A nanobody against a bacterial heavy-metal-associated domain, worked through one mutant at a time

The target is a heavy-metal-associated domain-containing protein from bacteria, and the binder is a nanobody. Both are numbered sequentially along the chains shown.

Target: MMIQEKFLVGGMTCSACSAHVQKAVEEQAGVQSVSVNLLTNSMKVEFDQNAVSEKEIIAAVEQEGYSSFRQS
Starting nanobody: QVQLQESGGGLVQAGGSLRLSCAASGYPVSSLLMGWYRQAPGKEREFVAAIFIKGDTAYADSVKGRFTISRDNAKNTVYLQMNSLKPEDTAVYYCAARRLYDYDNIYWGQGTQVTVSS

Here is the predicted structure of the unmutated complex.
Amino acid sequence: MMIQEKFLVGGMTCSACSAHVQKAVEEQAGVQSVSVNLLTNSMKVEFDQNAVSEKEIIAAVEQEGYSSFRQS
Amino acid sequence: QVQLQESGGGLVQAGGSLRLSCAASGYPVSSLLMGWYRQAPGKEREFVAAIFIKGDTAYADSVKGRFTISRDNAKNTVYLQMNSLKPEDTAVYYCAARRLYDYDNIYWGQGTQVTVSS
């Protein structure tokens, strides 16, 4: 089932940081789209919850050196 | 094991201010992802504010400009300064913490009631 969730992302200090986060999350199997917002320290992720979990999305972000909470 | 204790809630008139505190033990707040959530009667718990390890912050749209999250590492405590309070801010406020790379554990406080009368 495709859902859209908003995640908080900490530690992004520049456009290169947001690009790294976007790429890391987009590469997760089951992720349809990622929109990173550096101004609000957030990202919107559309994903198939049968193929990828919120924990795996958070792990992808944190393995790149950033941090994440699910907003909702 | 991280333990969280909220305080500072109460009854306040609309337009007033409160400061919530979340005292942490068992782990330094400088190394935690910390945030505030709230739950009003009949509603789902919703995000309010977060402070990340580097000190950067994020806020829900409904509180941005009115609420400020901050951290005092020496007291191992996170604060939520709430200004220009509205009746819609009435809720139980929860402190939450997560350790970096810990995807299975979210630590929650017991909650503190904030009631804003009109």

Every structure and every binding result below was computed by a model; nothing here was measured at the bench.

The first mutant was Ala96→Leu, in CDR3 of the nanobody. Ala96 had no steady contact with the target. The effect of Ala96→Leu on binding was predicted to be positive, so Leu96 went into the baseline. The new side chain only grazed the target's Phe69, while the nanobody's Tyr37 gained a side-chain hydrogen bond to the backbone of target Gln71. A larger greasy side chain near an aromatic one probably helped a little, though such a light contact doesn't explain much.

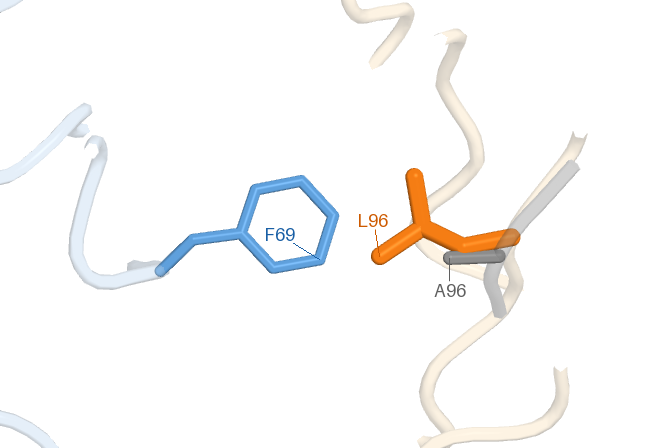
Ala96→Leu, with the old side chain in gray, the new one in orange and the target's Phe69 in blue. Here and below, any dashes link polar atoms that lie close in one sampled model; a bond that most other predictions lack is treated as absent in the text.

Next came Tyr103→Ser, also in CDR3. Tyr103 lay against Lys55, Ile58 and Ala59 on a target helix and hydrogen-bonded to Glu62. Swapping in Ser103 was predicted to leave the nanobody a weaker binder of the target, and the baseline kept Tyr103. Serine held on to Ile58 alone, and Tyr37 lost its bond to the backbone of Gln71. The likely reason is size: serine is too small to cover that stretch of helix.

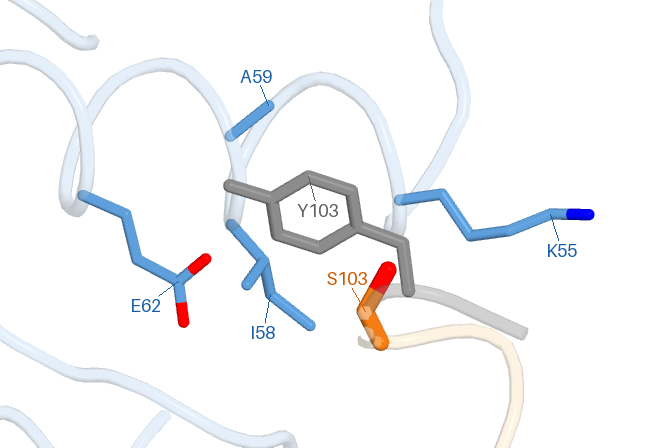
Tyr103→Ser, with target residues Lys55, Ile58, Ala59 and Glu62.

Ala50→Tyr moved to CDR2, where the small Ala50 sat against the target's Phe69. On this prediction, Ala50→Tyr would make binding much weaker, so alanine stayed. Tyr50 still touched Phe69 and reached Leu8 as well, so lost contact was not the problem. My guess is that the added bulk was costly here, but the contacts don't show it.

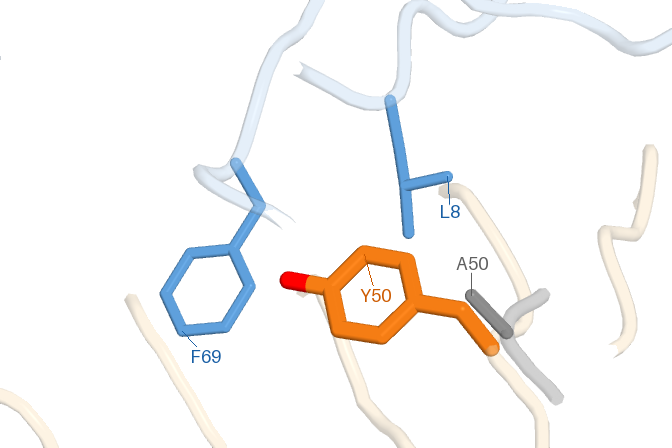
Ala50→Tyr, with target residues Leu8 and Phe69.

Arg98→Lys exchanged one positive CDR3 side chain for another. Arg98 formed a salt bridge with the target's Glu62 and a side-chain hydrogen bond to the backbone of Ser68. With Lys98 installed, the nanobody was expected to prove a superior binder, and lysine joined Leu96 in the baseline. Lys98 kept the salt bridge and rested on Phe69, but gave up the bond to Ser68. Elsewhere, the nanobody's Lys54 now touched target Gly11, and Tyr103 lay against Glu62. Keeping the positive charge opposite Glu62 probably made the swap tolerable; why it came out ahead is less clear.

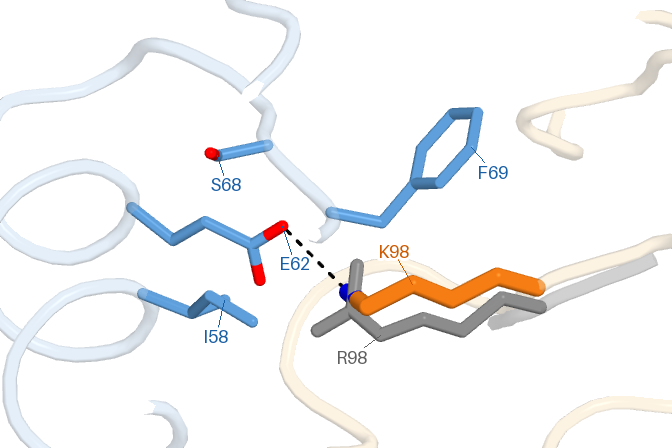
Arg98→Lys, with target residues Ile58, Glu62, Ser68 and Phe69.

Tyr101→Met was a further CDR3 mutant. Tyr101 made a hydrogen bond to Glu62 through its own backbone, and its side chain lay against the same target residue. The effect of Tyr101→Met on binding was predicted to be negative, and tyrosine stayed. Met101 kept both interactions and added Gln63. Leu96 gained contact with Phe69 while Ala50 lost it. What methionine lacks is the aromatic ring, which may be what mattered.

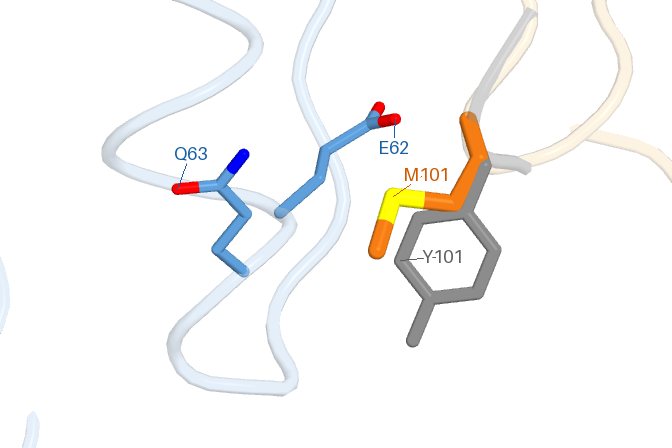
Tyr101→Met, with target residues Glu62 and Gln63.

Tyr101→Ser started from the same tyrosine, with the same backbone hydrogen bond and side-chain contact at Glu62. Swapping in Ser101 was predicted to leave the nanobody a far weaker binder of the target, so the baseline was unchanged. The backbone bond survived, but the side chain no longer covered Glu62. Leu33 also let go of Ser67 and Ser68, and Ala50 of Phe69, while Leu96 picked up Phe69. Serine's small size is the likely cause: the backbone bond alone was apparently not enough.

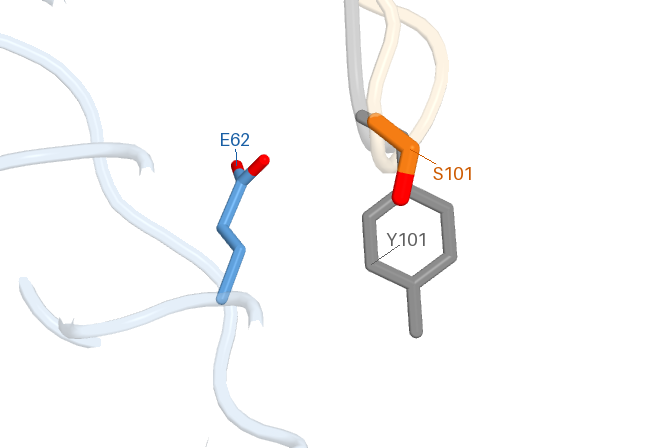
Tyr101→Ser, with target residue Glu62.

Phe52→Tyr took the work back to CDR2. Phe52 lay against Leu8, Val9 and Gly10 on a target strand. On this prediction, Phe52→Tyr would make binding much weaker, and phenylalanine was retained. The model gave no trustworthy placement for this mutant, so there are no new contacts to read. The substitution adds one polar hydroxyl to a greasy ring, which may suit this surface poorly.

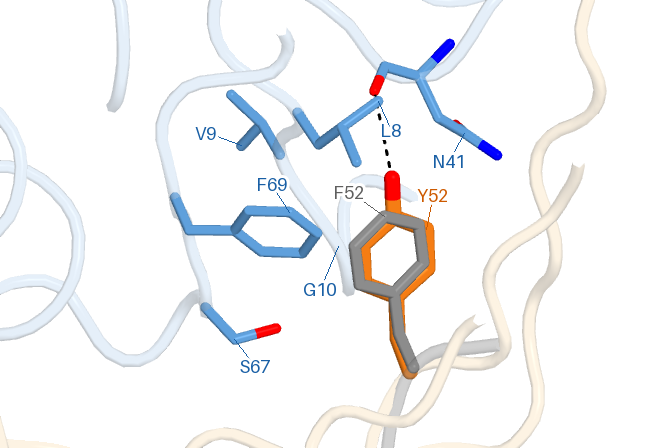
Phe52→Tyr, with target residues Leu8, Val9, Gly10, Asn41, Ser67 and Phe69.

Lys98→Ile changed the CDR3 lysine now in the baseline, which paired with Glu62 and rested on Phe69. With Ile98 installed, the nanobody was expected to prove a far inferior binder, and lysine stayed. Again the modelled placement was too uncertain to interpret. Isoleucine carries no charge to pair with Glu62, and that is the probable reason.

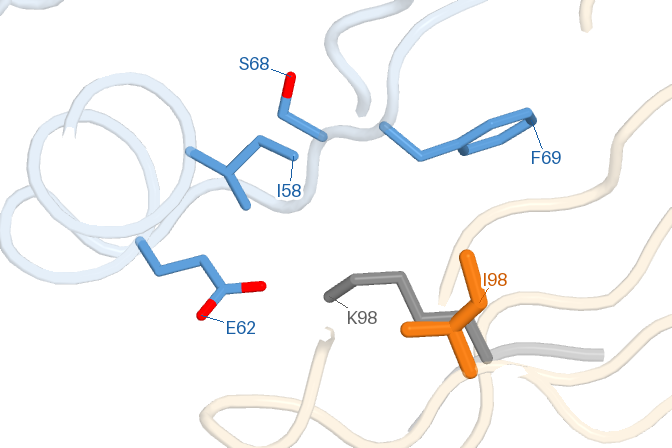
Lys98→Ile, with target residues Ile58, Glu62, Ser68 and Phe69.

Leu33→Met tested CDR1. Leu33 touched Ser67, Ser68 and Phe69 on a target strand. The effect of Leu33→Met on binding was predicted to be roughly neutral, and the baseline kept leucine. Met33 held both serines but lost Phe69, which Leu96 then touched. Ala50 lost Phe69 and Tyr103 lost Glu62. The two side chains are both greasy and similar in size, which fits the small difference.

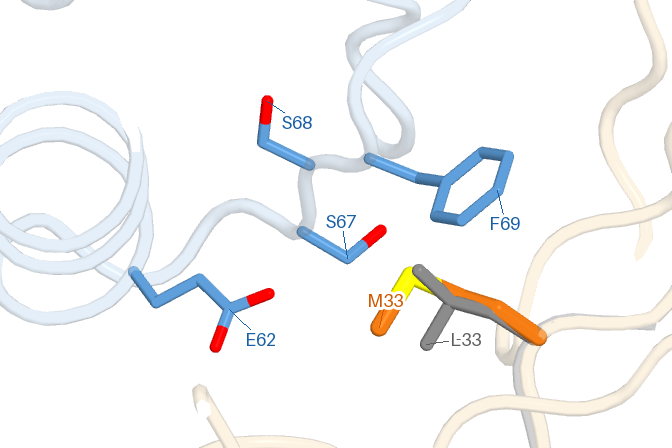
Leu33→Met, with target residues Glu62, Ser67, Ser68 and Phe69.

Ala50→Asp returned to the CDR2 alanine that sat against Phe69. Swapping in Asp50 was predicted to leave the nanobody a far weaker binder of the target, so Ala50 remained. No dependable placement came out of the model. A negative charge beside an aromatic, greasy residue is a likely liability.

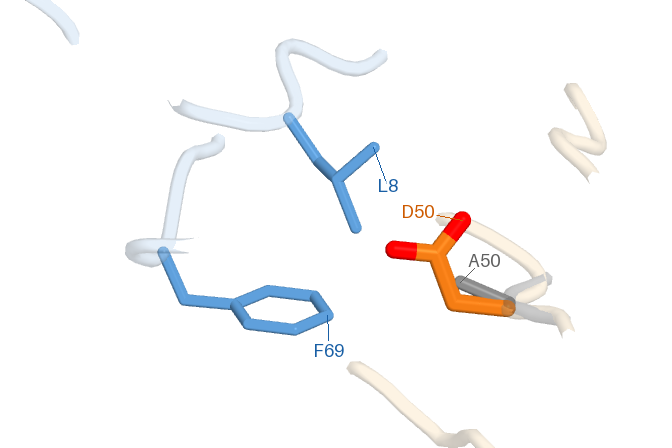
Ala50→Asp laid onto the earlier design's pose, with target residues Leu8 and Phe69.

Asp104→Arg reversed a charge in CDR3. Asp104 formed a salt bridge with the target's Lys55. On this prediction, Asp104→Arg would make binding much weaker, and aspartate stayed. Arg104 had only a faint contact with Lys55, while Leu96 gained Phe69. Two positive charges facing each other in place of an opposite pair is the obvious explanation.

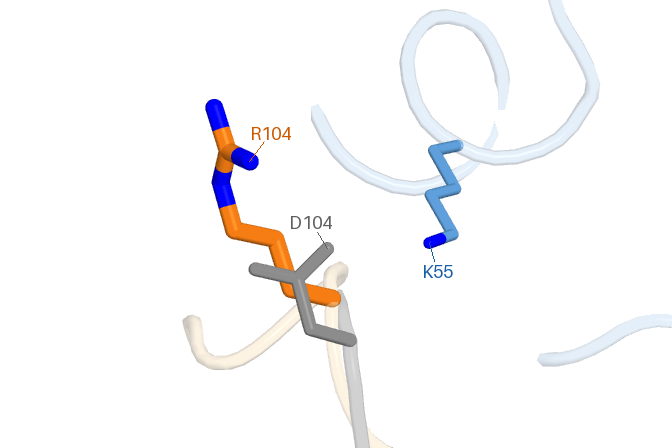
Asp104→Arg, with target residue Lys55.

Phe52→Leu tried a non-aromatic side chain at the CDR2 position that covered Leu8, Val9 and Gly10. With Leu52 installed, the nanobody was expected to prove an inferior binder, and Phe52 stayed. Leucine reached the same three residues. Around it, Ala58 gained Leu8, and Leu96 and Ile106 gained Phe69, whereas Leu33 and Ala50 lost Phe69 and Lys54 lost Gly11. Leucine is smaller and has no ring, so it probably filled the spot less well.

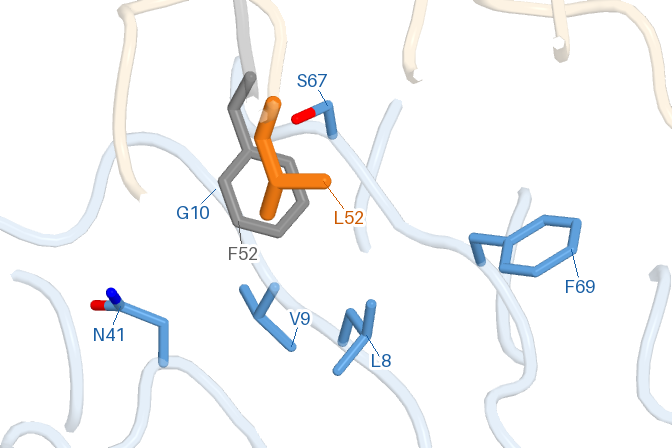
Phe52→Leu, with target residues Leu8, Val9, Gly10, Asn41, Ser67 and Phe69.

Asp56→Asn, in CDR2, removed a charge while changing the size very little. The Asp56 side chain hydrogen-bonded to the backbone of target Gly11. The effect of Asp56→Asn on binding was predicted to be strongly negative, and the aspartate was kept. The mutant had no reliable modelled placement. The lost negative charge may matter, but asparagine can also hydrogen-bond, and the contacts show no charged partner, so the cause stays open.

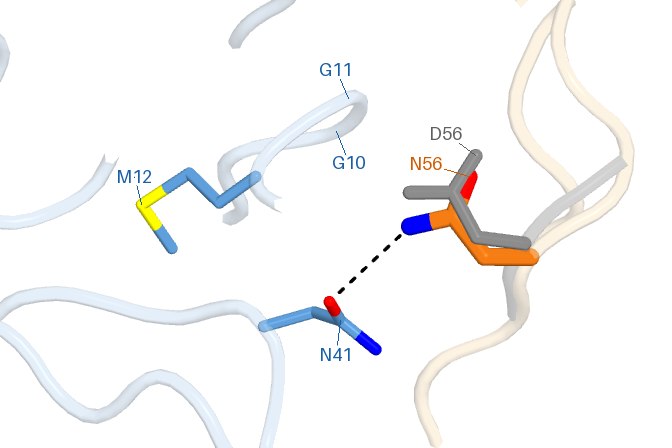
Asp56→Asn, with target residues Gly10, Gly11, Met12 and Asn41.

Phe52→Trp put a larger aromatic side chain where Phe52 met Leu8, Val9 and Gly10. Swapping in Trp52 was predicted to leave the nanobody a far weaker binder of the target, so phenylalanine held its place. The model could not settle on a placement. Tryptophan is aromatic too, so a ring by itself is not sufficient; its extra size may be the trouble.

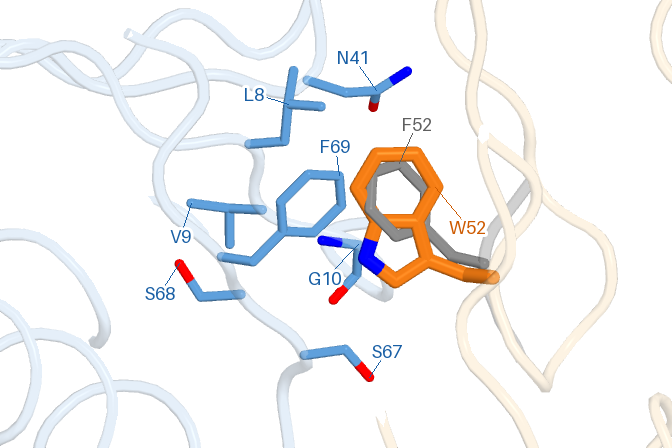
Phe52→Trp, with target residues Leu8, Val9, Gly10, Asn41, Ser67, Ser68 and Phe69.

Tyr103→Gly stripped away the CDR3 side chain that lay against Lys55, Ile58, Ala59 and Glu62. On this prediction, Tyr103→Gly would make binding weaker, and tyrosine stayed. Gly103 had only slight contact with Lys55 and Ile58. Next door, Asp104 lost its salt bridge with Lys55 and ended up near the target's Glu54, a like charge. As with serine, the missing bulk is the likely root of it.

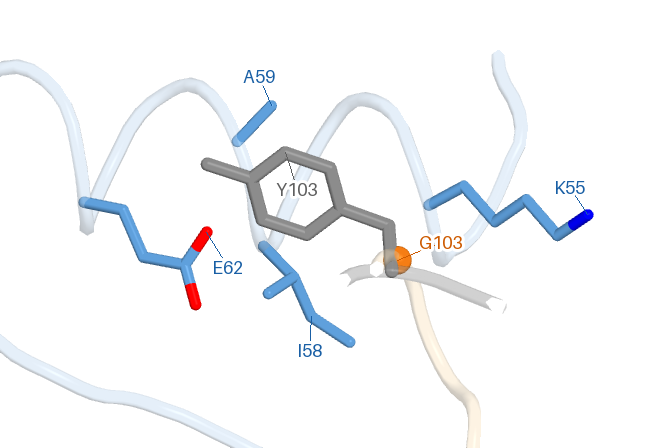
Tyr103→Gly, with target residues Lys55, Ile58, Ala59 and Glu62.

Tyr101→Asn replaced the CDR3 tyrosine that met Glu62 through both its backbone and its side chain. With Asn101 installed, the nanobody was expected to prove a far inferior binder, and the baseline stood. The backbone hydrogen bond remained, but the side-chain contact with Glu62 was gone, and Leu33 lost Ser68. Asparagine is smaller and more polar than tyrosine, and probably covers too little.

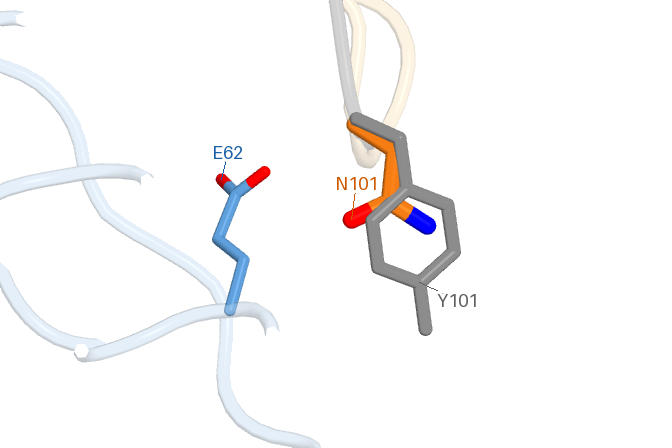
Tyr101→Asn, with target residue Glu62.

Ile53→Pro changed a CDR2 residue with no steady contact with the target. The effect of Ile53→Pro on binding was predicted to be positive, and Pro53 joined Leu96 and Lys98 in the baseline. Proline just brushed Ser67. Leu96 and Ile106 gained Phe69, while Leu33 lost Ser67, Ala50 lost Phe69 and Leu100 lost Glu62. With gains and losses this mixed, the contacts don't explain the improvement.

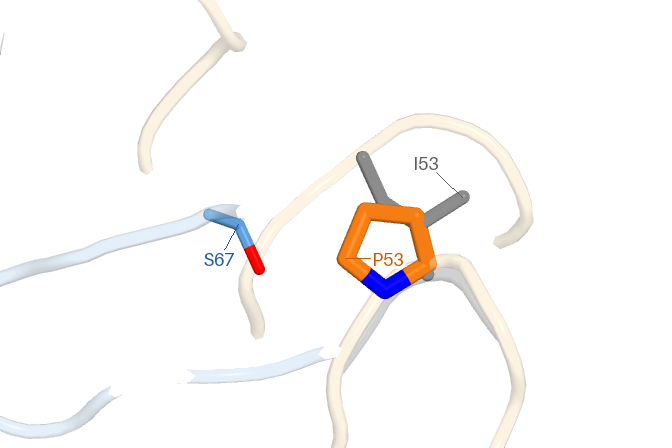
Ile53→Pro, with target residue Ser67.

Phe52→Tyr was then repeated, this time beside Pro53. Phe52 still lay against Leu8, Val9 and Gly10. Swapping in Tyr52 was predicted to leave the nanobody a far weaker binder of the target, so Phe52 stayed. This time the placement was readable: Tyr52 kept all three contacts, added Asn41, and hydrogen-bonded through its side chain to the backbone of Val9 and Asn41. On contacts alone it looks better, so they don't explain the result. The added polarity may carry a cost that they don't show.

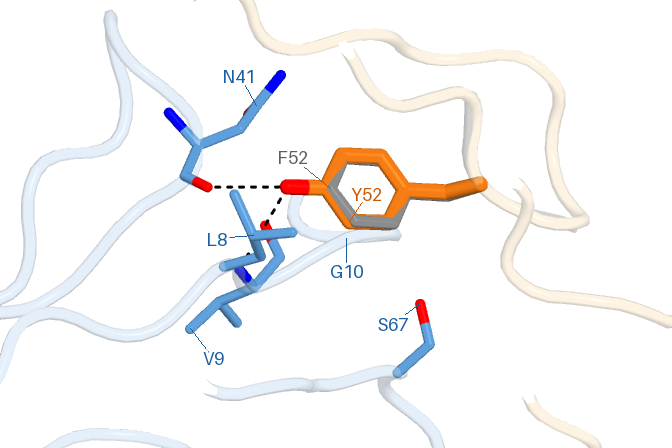
Phe52→Tyr on the baseline with Pro53, with target residues Leu8, Val9, Gly10, Asn41 and Ser67.

The best design overall was therefore the starting nanobody with Ala96→Leu + Arg98→Lys + Ile53→Pro, predicted to bind far better than the start.

Final nanobody: QVQLQESGGGLVQAGGSLRLSCAASGYPVSSLLMGWYRQAPGKEREFVAAIFPKGDTAYADSVKGRFTISRDNAKNTVYLQMNSLKPEDTAVYYCLAKRLYDYDNIYWGQGTQVTVSS

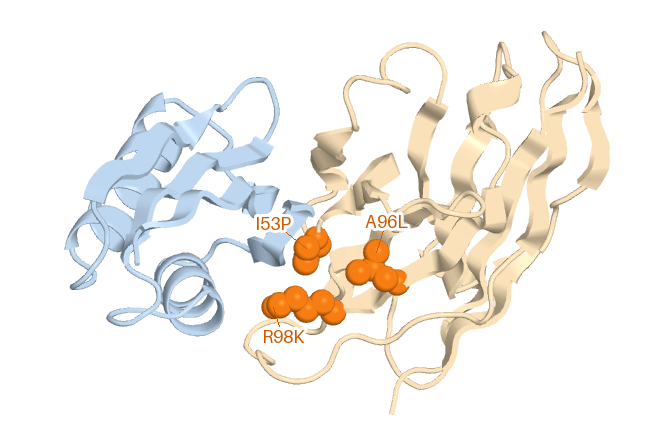
The whole final complex, with the target in pale blue, the nanobody in pale orange and the side chains that differ from the start as orange spheres.

So what does this target want from a binder? Along the helix with Lys55, Ile58, Ala59 and Glu62, the predictions favor a large aromatic side chain at 103 and tyrosine at 101, where smaller or non-aromatic replacements all lost ground. They also favor charges that match: a positive residue at 98 facing Glu62, with lysine ahead of arginine, and a negative one at 104 facing Lys55. Avoid a neutral greasy residue at 98 or a reversed charge at 104.

At the strand edge around Leu8, Val9 and Gly10, they favor phenylalanine at 52 specifically; tyrosine, tryptophan and leucine all fell short. Aspartate at 56, beside Gly11, is worth keeping even though the reason is unclear. Around Phe69, they favor a small, uncharged residue at 50 and a greasy one at 96, while 33 accepts leucine or methionine about equally. Proline at 53 is favored too, without a clear contact-based reason.

The wider lesson is that extra contacts were a poor guide by themselves: Tyr50 and Tyr52 both gained some and were still predicted to bind far less well.